Biochemist: The target is a MULE transposase domain-containing protein from Spirochaetota: MQSCVFYVTVKKDLKKAFQDFFPHMSNAYIGMAKLFDPDKRYPVLAVDKVTVFTKDGDEAESARFLVPTENENFIWIQCELFAFAGISDCDNA

The starting nanobody, numbered sequentially, is: QLQLVESGGGLVQAGGSMRLSCAASRNLDAYYMGWHRQAPGKQRELVAKIIGDLITYADSVKGRFTISRDNTKNTVYLQMNSLKVEDTAVYYCAAVLAWSRDRYWGQGTQVTVSS

In silico complex, binder last:
């Protein structure tokens, strides 16, 4: 059994995604948009459990993904800002 | 990396007022901001948070403390009125990047309320 890497893309309408999941911070998408090519897929290198704020300020459980950026750094990002973009072949090295 | 520097702490008599400032090294539009405090021998606790235009306070400080922000100065404030001896603590500024949930802390500023 080999581990596999799944891939994601940032959602095509990133502004709407921020409005849906970050209603109090909707303009924050501009900073994130600089880190990702909307037409490129990115490997998810790790998954972590997080709490996020709902629209009413309550807390809910979610996940964050560790992904590479166009600046050659790795950052954690809430999974709700991505769409699934396939799985690589399993690593057999 | 976001850097946060608190200022404004010190010694104050009970019933007095004090204003803390938290200066950030960059624009805060993408950050949830808050103040926490830690009294000697106790766990760090949330005092106030500001999430865009939503503001929440701990019950112990409601009506006495006010959090605000000035985005043109990249600064968050905590106005503390009617101070009590039990408000004595190190106060920490906190920032959370909205989409990554990465958290950043300042070094803290001591507030001591004498009776």
């Amino acid at each position: 059994m080999q581990s596999c890497v799944f891939y994601v893309t940032v959602k095509k309408d990133l502004k709407k995604a921020f409005q849906d999941f970050f209603p109090h911070m909707s303009n924050a998408y501009i900073g994130m948009a600089k880190l990702f090519d909307p037409d490129k897929r990115y490997p998810v290198l790790a998954v972590d459990k997080v709490t996020v704020f709902t629209k009413d300020g309550d807390e809910a459980e979610s996940a964050r993904f560790l992904v590479p950026t166009e600046n050659e750094n790795f950052i954690w990002i809430q999974c709700e800002l991505f769409a699934f973009a396939g799985i690589s072949d399993c690593d057999n090295a | 990396q976001l850097q946060l520097v608190e200022s404004g702490g010190g010694l104050v008599q009970a019933g007095g007022s004090m204003r803390l400032s938290c200066a950030a090294s960059r624009n805060l539009d993408a950050y949830y901001m808050g103040w926490h405090r830690q009294a000697p021998g106790k766990q760090r606790e949330l005092v106030a948070k500001i999430i865009g235009d939503l503001i929440t306070y701990a019950d112990s400080v409601k009506g006495r403390f006010t959090i605000s922000r000035d985005n043109t100065k990249n600064t968050v404030y905590l106005q503390m009125n009617s101070l009590k001896v039990e408000d004595t603590a190190v106060y920490y500024c906190a920032a959370v990047l909205a989409w990554s949930r990465d958290r950043y802390w300042g070094q803290g500023t001591q507030v001591t309320v004498s009776s």

Structural biologist: All structures and effects on binding here are computed, not measured.

Biochemist: What happens with valine in place of the nanobody's Ala30 and glycine in place of Ser100?

Structural biologist: The mutant is predicted to weaken binding. Ser100 lies against target Trp76, and its backbone hydrogen-bonds to target Arg64. Glycine may lose that packing and loosen the CDR3 loop, but the mutant cannot be placed reliably.

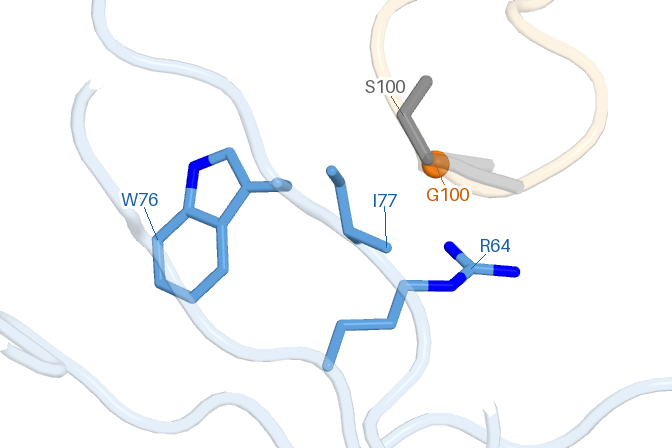
Glycine (orange) in place of Ser100 (gray), with target Arg64, Trp76 and Ile77 (blue). Dashes in these pictures mark polar contacts in a single prediction; the text goes by what most predictions agree on, which may be fewer bonds.

Biochemist: And tyrosine, threonine, leucine and threonine in place of Ala30, Leu54, Trp99 and Arg101, respectively?

Structural biologist: Predicted binding stays about the same. Trp99 nestles among target Phe18, Phe22 and Met32, while Arg101 hydrogen-bonds to target Thr51's backbone. The new arrangement is uncertain, and the old contacts don't explain this tolerance.

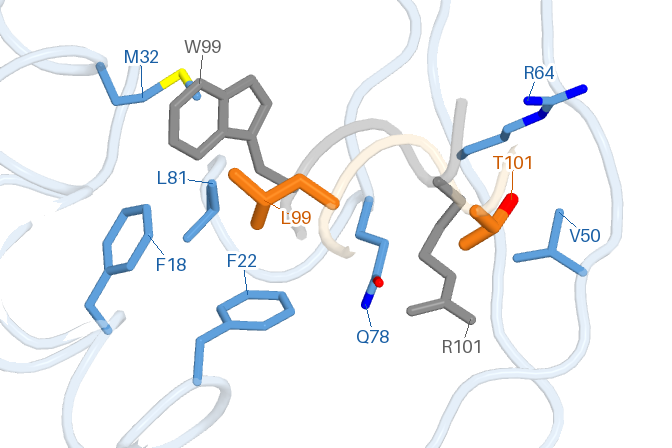
Leucine and threonine in place of Trp99 and Arg101, with target Phe18, Met32 and Val50.

Biochemist: What about valine, tyrosine, isoleucine and aspartate in place of Tyr31, Gly52, Ser100 and Arg101?

Structural biologist: They are predicted to weaken binding. Aspartate may be too short to reproduce Arg101's packing along target Val50, Val52 and Phe53. Yet threonine was tolerated there, so charge or the other substitutions could matter more.

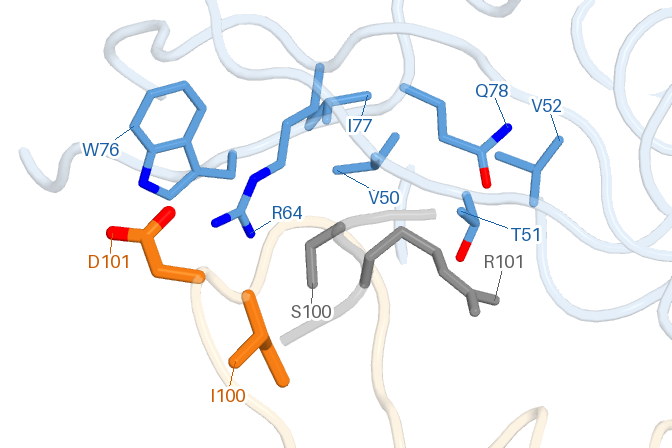
Aspartate and isoleucine in place of Arg101 and Ser100, overlaid on the parent's pose, with target Val50 and Trp76.

Biochemist: Phenylalanine, asparagine, arginine and methionine in place of Asp29, Asp53, Leu54 and Trp99?

Structural biologist: Binding is predicted to weaken. Asp53's hydrogen bond to target His24 or Trp99's hydrophobic packing might suffer, though no dependable structure shows which.

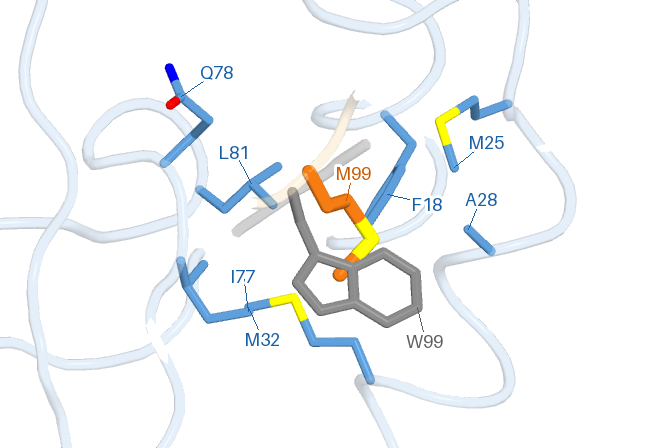
Methionine in place of Trp99, with target Phe18, Ala28 and Met32.

Biochemist: How about leucine, lysine, asparagine and glycine in place of Ala30, Leu54, Leu97 and Arg101?

Structural biologist: Essentially no change in binding is predicted. Of these, only Arg101 engages the target substantially. The new contacts are unknown, but its side chain appears dispensable.

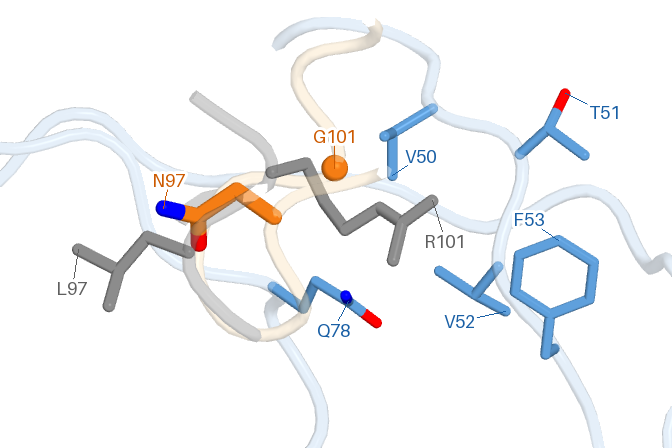
Glycine and asparagine in place of Arg101 and Leu97, with target Val50, Thr51 and Phe53.

Biochemist: Aspartate in place of Ala30, with leucine in place of Ile51?

Structural biologist: This pair is predicted to strengthen binding greatly, and the mutant becomes the parent. Asp30 grazes target Met25, as alanine did, and also target Ala28. Leu51 keeps isoleucine's contact with target Phe53. Binder Tyr32 gains a hydrogen bond to target Pro23's backbone, while CDR3 loses some packing. Leucine's different branching may suit the aromatic ring, but such modest shifts don't explain so large a gain.

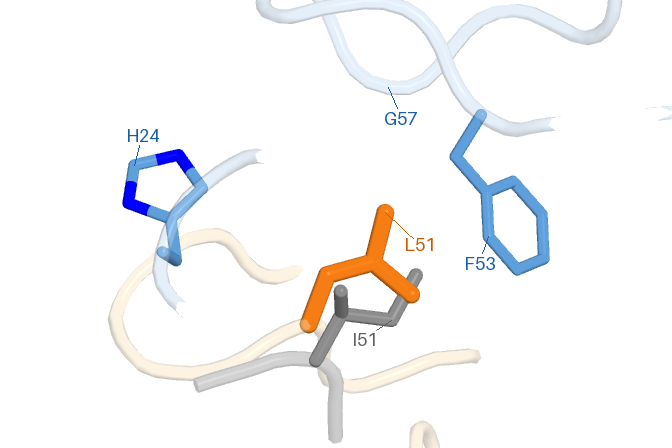
Leucine in place of Ile51, with target His24, Phe53 and Gly57.

Biochemist: On that parent, what do tyrosine in place of Lys49 and valine in place of Ala98 do?

Structural biologist: They are predicted to weaken binding sharply. Lys49 rests on target Phe53 and hydrogen-bonds to target Gly57's backbone, and Ala98 meets target Met25. Bulkier residues might crowd this interface, although their placement is unresolved.

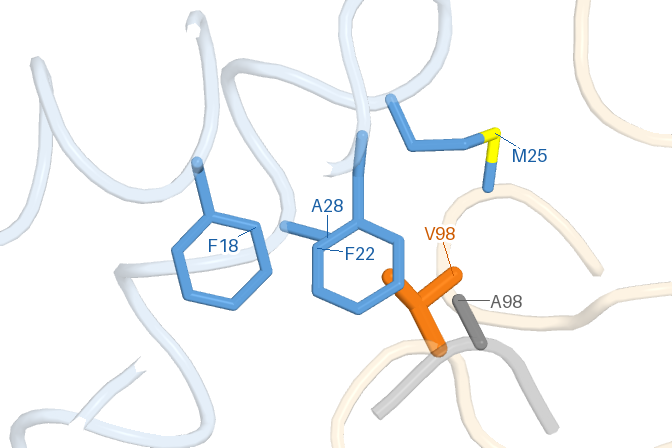
Valine in place of Ala98, with target Phe18, Phe22 and Met25.

Biochemist: And tyrosine, aspartate, phenylalanine and aspartate in place of Asp30, Leu51, Leu54 and Ala98?

Structural biologist: Much weaker binding is predicted, with no trustworthy geometry. Leu51 and Ala98 touch target Phe53 and Met25, respectively. Burying carboxylates against those nonpolar side chains would probably be costly, since they give up water without gaining a partner.

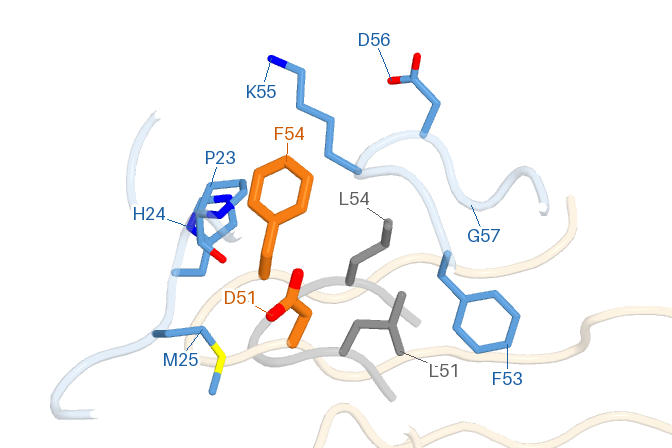
Phenylalanine and aspartate in place of Leu54 and Leu51, with target His24, Phe53 and Asp56.

Biochemist: Isoleucine, glutamine, serine and tryptophan in place of Tyr32, Leu54, Trp99 and Ser100?

Structural biologist: That combination is predicted to weaken binding severely. Tyr32 contacts target Met25 and Phe53, and Trp99 occupies the hydrophobic patch around target Phe18. Removing both rings while enlarging position 100 plausibly spoils the fit, though the resulting complex is uncertain.

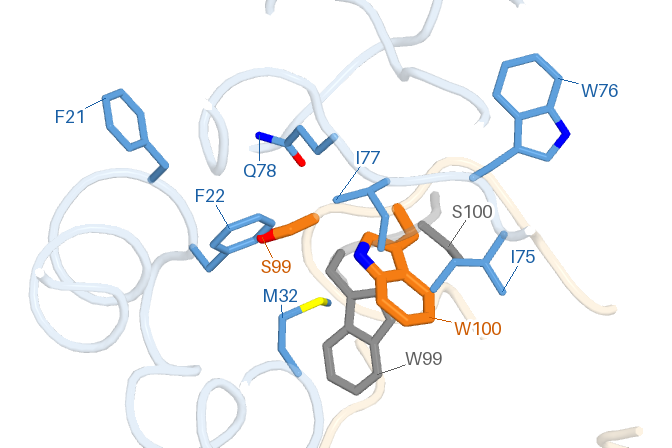
Serine and tryptophan in place of Trp99 and Ser100, overlaid on the parent's pose, with target Phe22, Met32 and Trp76.

Biochemist: What about valine, tyrosine, valine and glycine in place of Met33, Lys49, Ala98 and Arg101?

Structural biologist: This mutant is predicted to strengthen binding and becomes the parent. Val98 keeps the contact with target Met25, reaches target Phe22 and makes a backbone hydrogen bond to target Gln78. Tyr49 loses lysine's hydrogen bond but still covers target Phe53, joined by binder Leu46. Gly101 gives up arginine's packing and hydrogen bond, and position 33 has no consistent target contact before or after.

Tyr49 and Val98 fared badly as a pair, so Val33, Gly101 or both must change their effect. Perhaps removing arginine lets CDR3 settle differently.

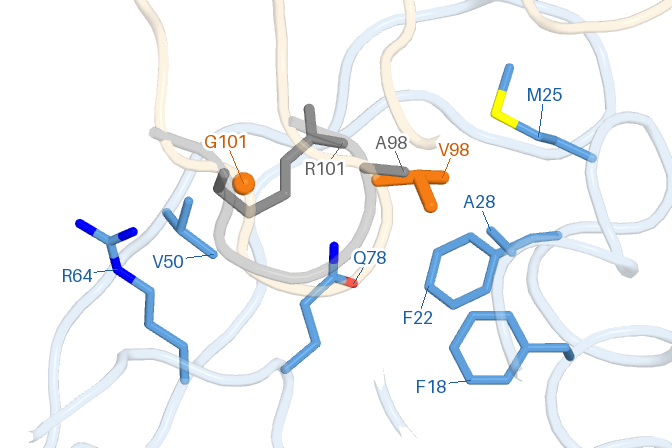
Glycine and valine in place of Arg101 and Ala98, with target Phe22, Met25 and Gln78.

Biochemist: Valine in place of Tyr31 and lysine in place of Leu54?

Structural biologist: These are predicted to weaken binding. Position 31 still only brushes target Met25, and Lys54 retains contact with target His24 while adding target Asp56. Binder Asp30 loses its packing against target Ala28, but binder Arg103 gains contact with target Thr51, so the contacts offer no clear explanation.

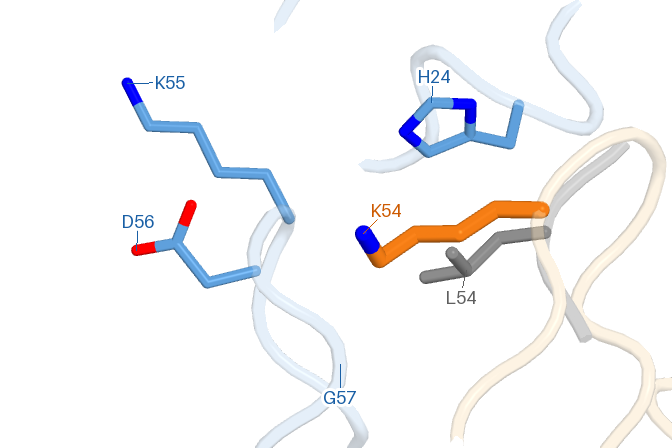
Lysine in place of Leu54, with target His24 and Asp56.

Biochemist: Isoleucine in place of Val96 and tryptophan in place of Asp102?

Structural biologist: The prediction is weaker binding. Position 96 remains marginal, but neutral tryptophan cannot keep Asp102's salt bridge with target Arg64. The backbone hydrogen bonds from binder Val98 and Ser100 also disappear, suggesting that the charge pair helps seat the loop.

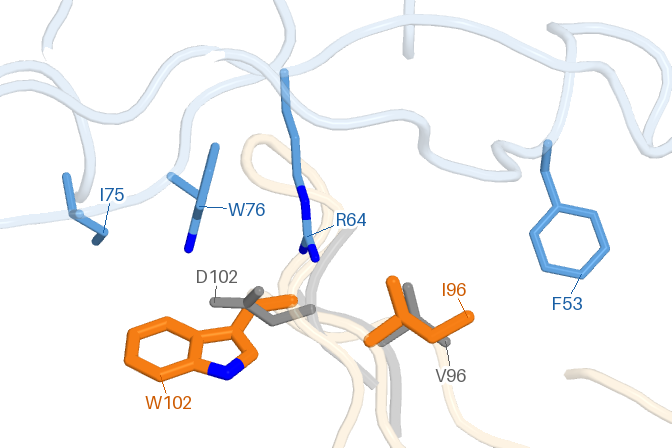
Tryptophan and isoleucine in place of Asp102 and Val96, with target Phe53 and Arg64.

Biochemist: How do tyrosine in place of Asp30 and alanine in place of Val98 fare?

Structural biologist: Together they are predicted to weaken binding. Tyr30 preserves the contact with target Ala28, but Ala98 scarcely reaches target Phe22, Met25 and Gln78, and binder Trp99 slips off target Ile77. Valine probably fills this space better, though tyrosine may contribute to the loss.

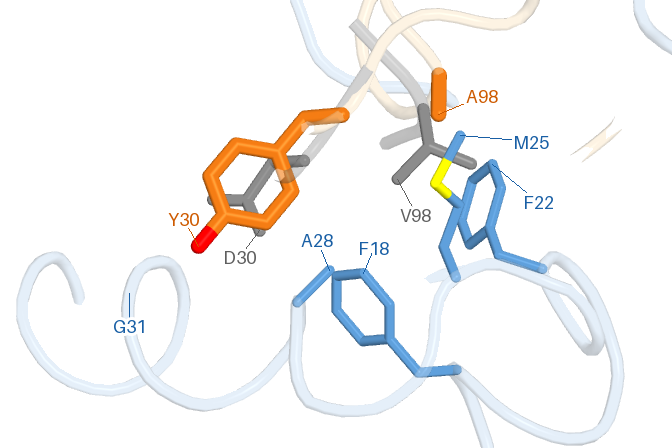
Alanine and tyrosine in place of Val98 and Asp30, with target Phe22, Met25 and Ala28.

Biochemist: Phenylalanine, glutamate, isoleucine and isoleucine in place of Leu51, Val98, Ser100 and Gly101?

Structural biologist: Binding is predicted to weaken greatly, and no reliable arrangement emerges. Glutamate would put charge where Val98 meets target Phe22 and Met25, while the branched isoleucines could restrict CDR3.

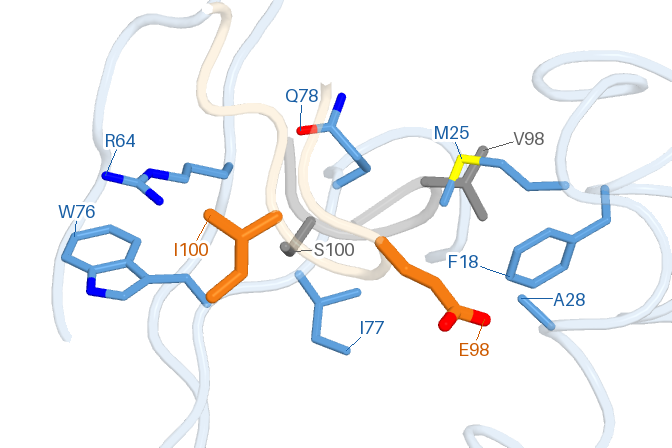
Glutamate and isoleucine in place of Val98 and Ser100, with target Met25, Arg64 and Trp76.

Biochemist: Valine in place of Asp30 and tyrosine in place of Ser100?

Structural biologist: A large weakening of binding is predicted. Asp30 sits against target Ala28, and Ser100 against target Trp76, where a ring may not fit. Without a credible structure, I can't separate the two effects.

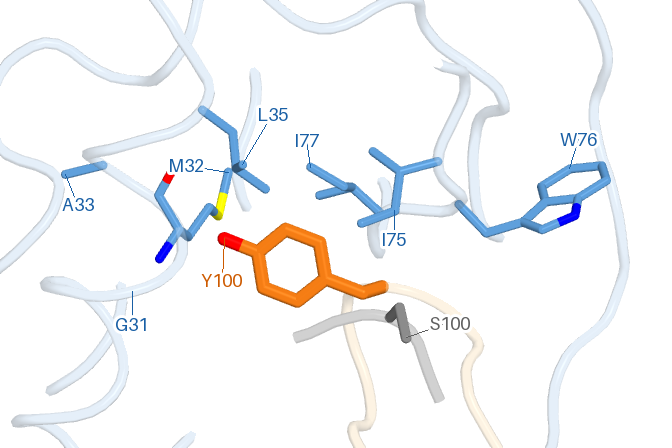
Tyrosine in place of Ser100, overlaid on the parent's pose, with target Ile75, Trp76 and Ile77.

Biochemist: Methionine in place of Tyr32 and tryptophan in place of Val98?

Structural biologist: This mutant is predicted to weaken binding drastically. Its contacts are undetermined, but methionine removes the ring lying against target Met25 and Phe53, and tryptophan may overfill valine's niche.

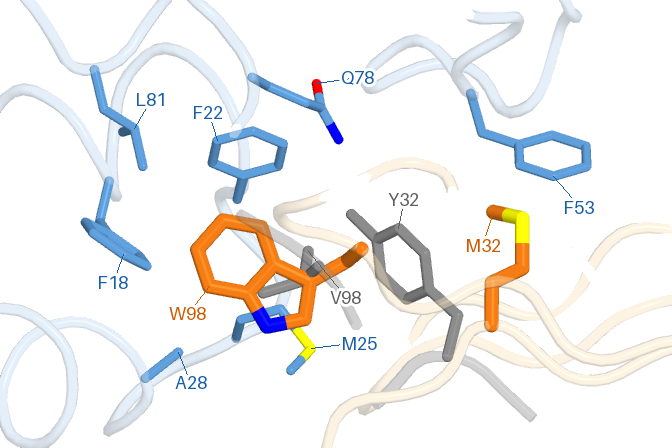
Tryptophan and methionine in place of Val98 and Tyr32, with target Phe22, Met25 and Phe53.

Biochemist: Which design comes out best overall?

Structural biologist: The one carrying Asp30, Val33, Tyr49, Leu51, Val98 and Gly101. It is predicted to bind far more strongly than the starting nanobody, with moderate confidence in the modelled interface. Its sequence is: QLQLVESGGGLVQAGGSMRLSCAASRNLDDYYVGWHRQAPGKQRELVAYILGDLITYADSVKGRFTISRDNTKNTVYLQMNSLKVEDTAVYYCAAVLVWSGDRYWGQGTQVTVSS

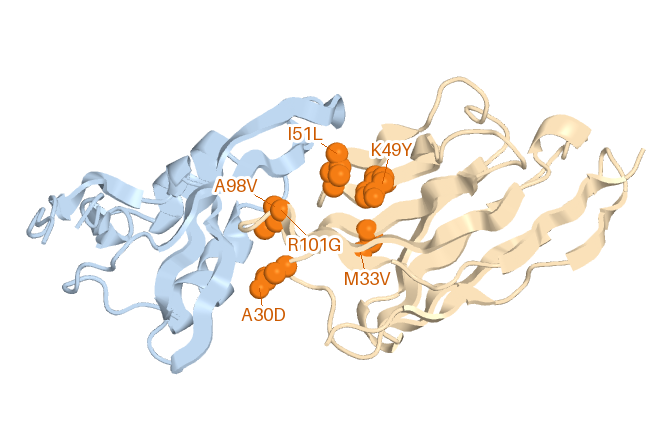
The final complex, with the target pale blue, the binder pale orange and side chains differing from the start as orange spheres.

Biochemist: So what does this target want from a binder?

Structural biologist: The predictions favor well-fitted hydrophobic packing with polar contacts alongside. In CDR3, that means a medium-sized nonpolar residue, Val98, against target Phe22 and Met25, and a hydrophobic one, Trp99, among target Phe18, Met32, Leu35, Ile75 and Ile77, although leucine was tolerated in one combination. Both hydrogen-bond through their backbones to target Gln78. Small Ser100 fits beside target Trp76, while Asp102 and Arg103 form salt bridges with target Arg64 and Glu59.

Elsewhere, the binder's aromatic Tyr32 and Tyr49 and aliphatic Leu46 and Leu51 surround target Phe53, Asp53 and Leu54 engage target His24, and Asp30 touches target Ala28.

The predictions disfavor negative charge at binder positions 51 and 98, a large ring at 98, and replacing Tyr32, Ser100 or Asp102. Because the substitutions always came in groups, these preferences are inferences, and Tyr49 and Val98 are favored only in the company of Val33 and Gly101.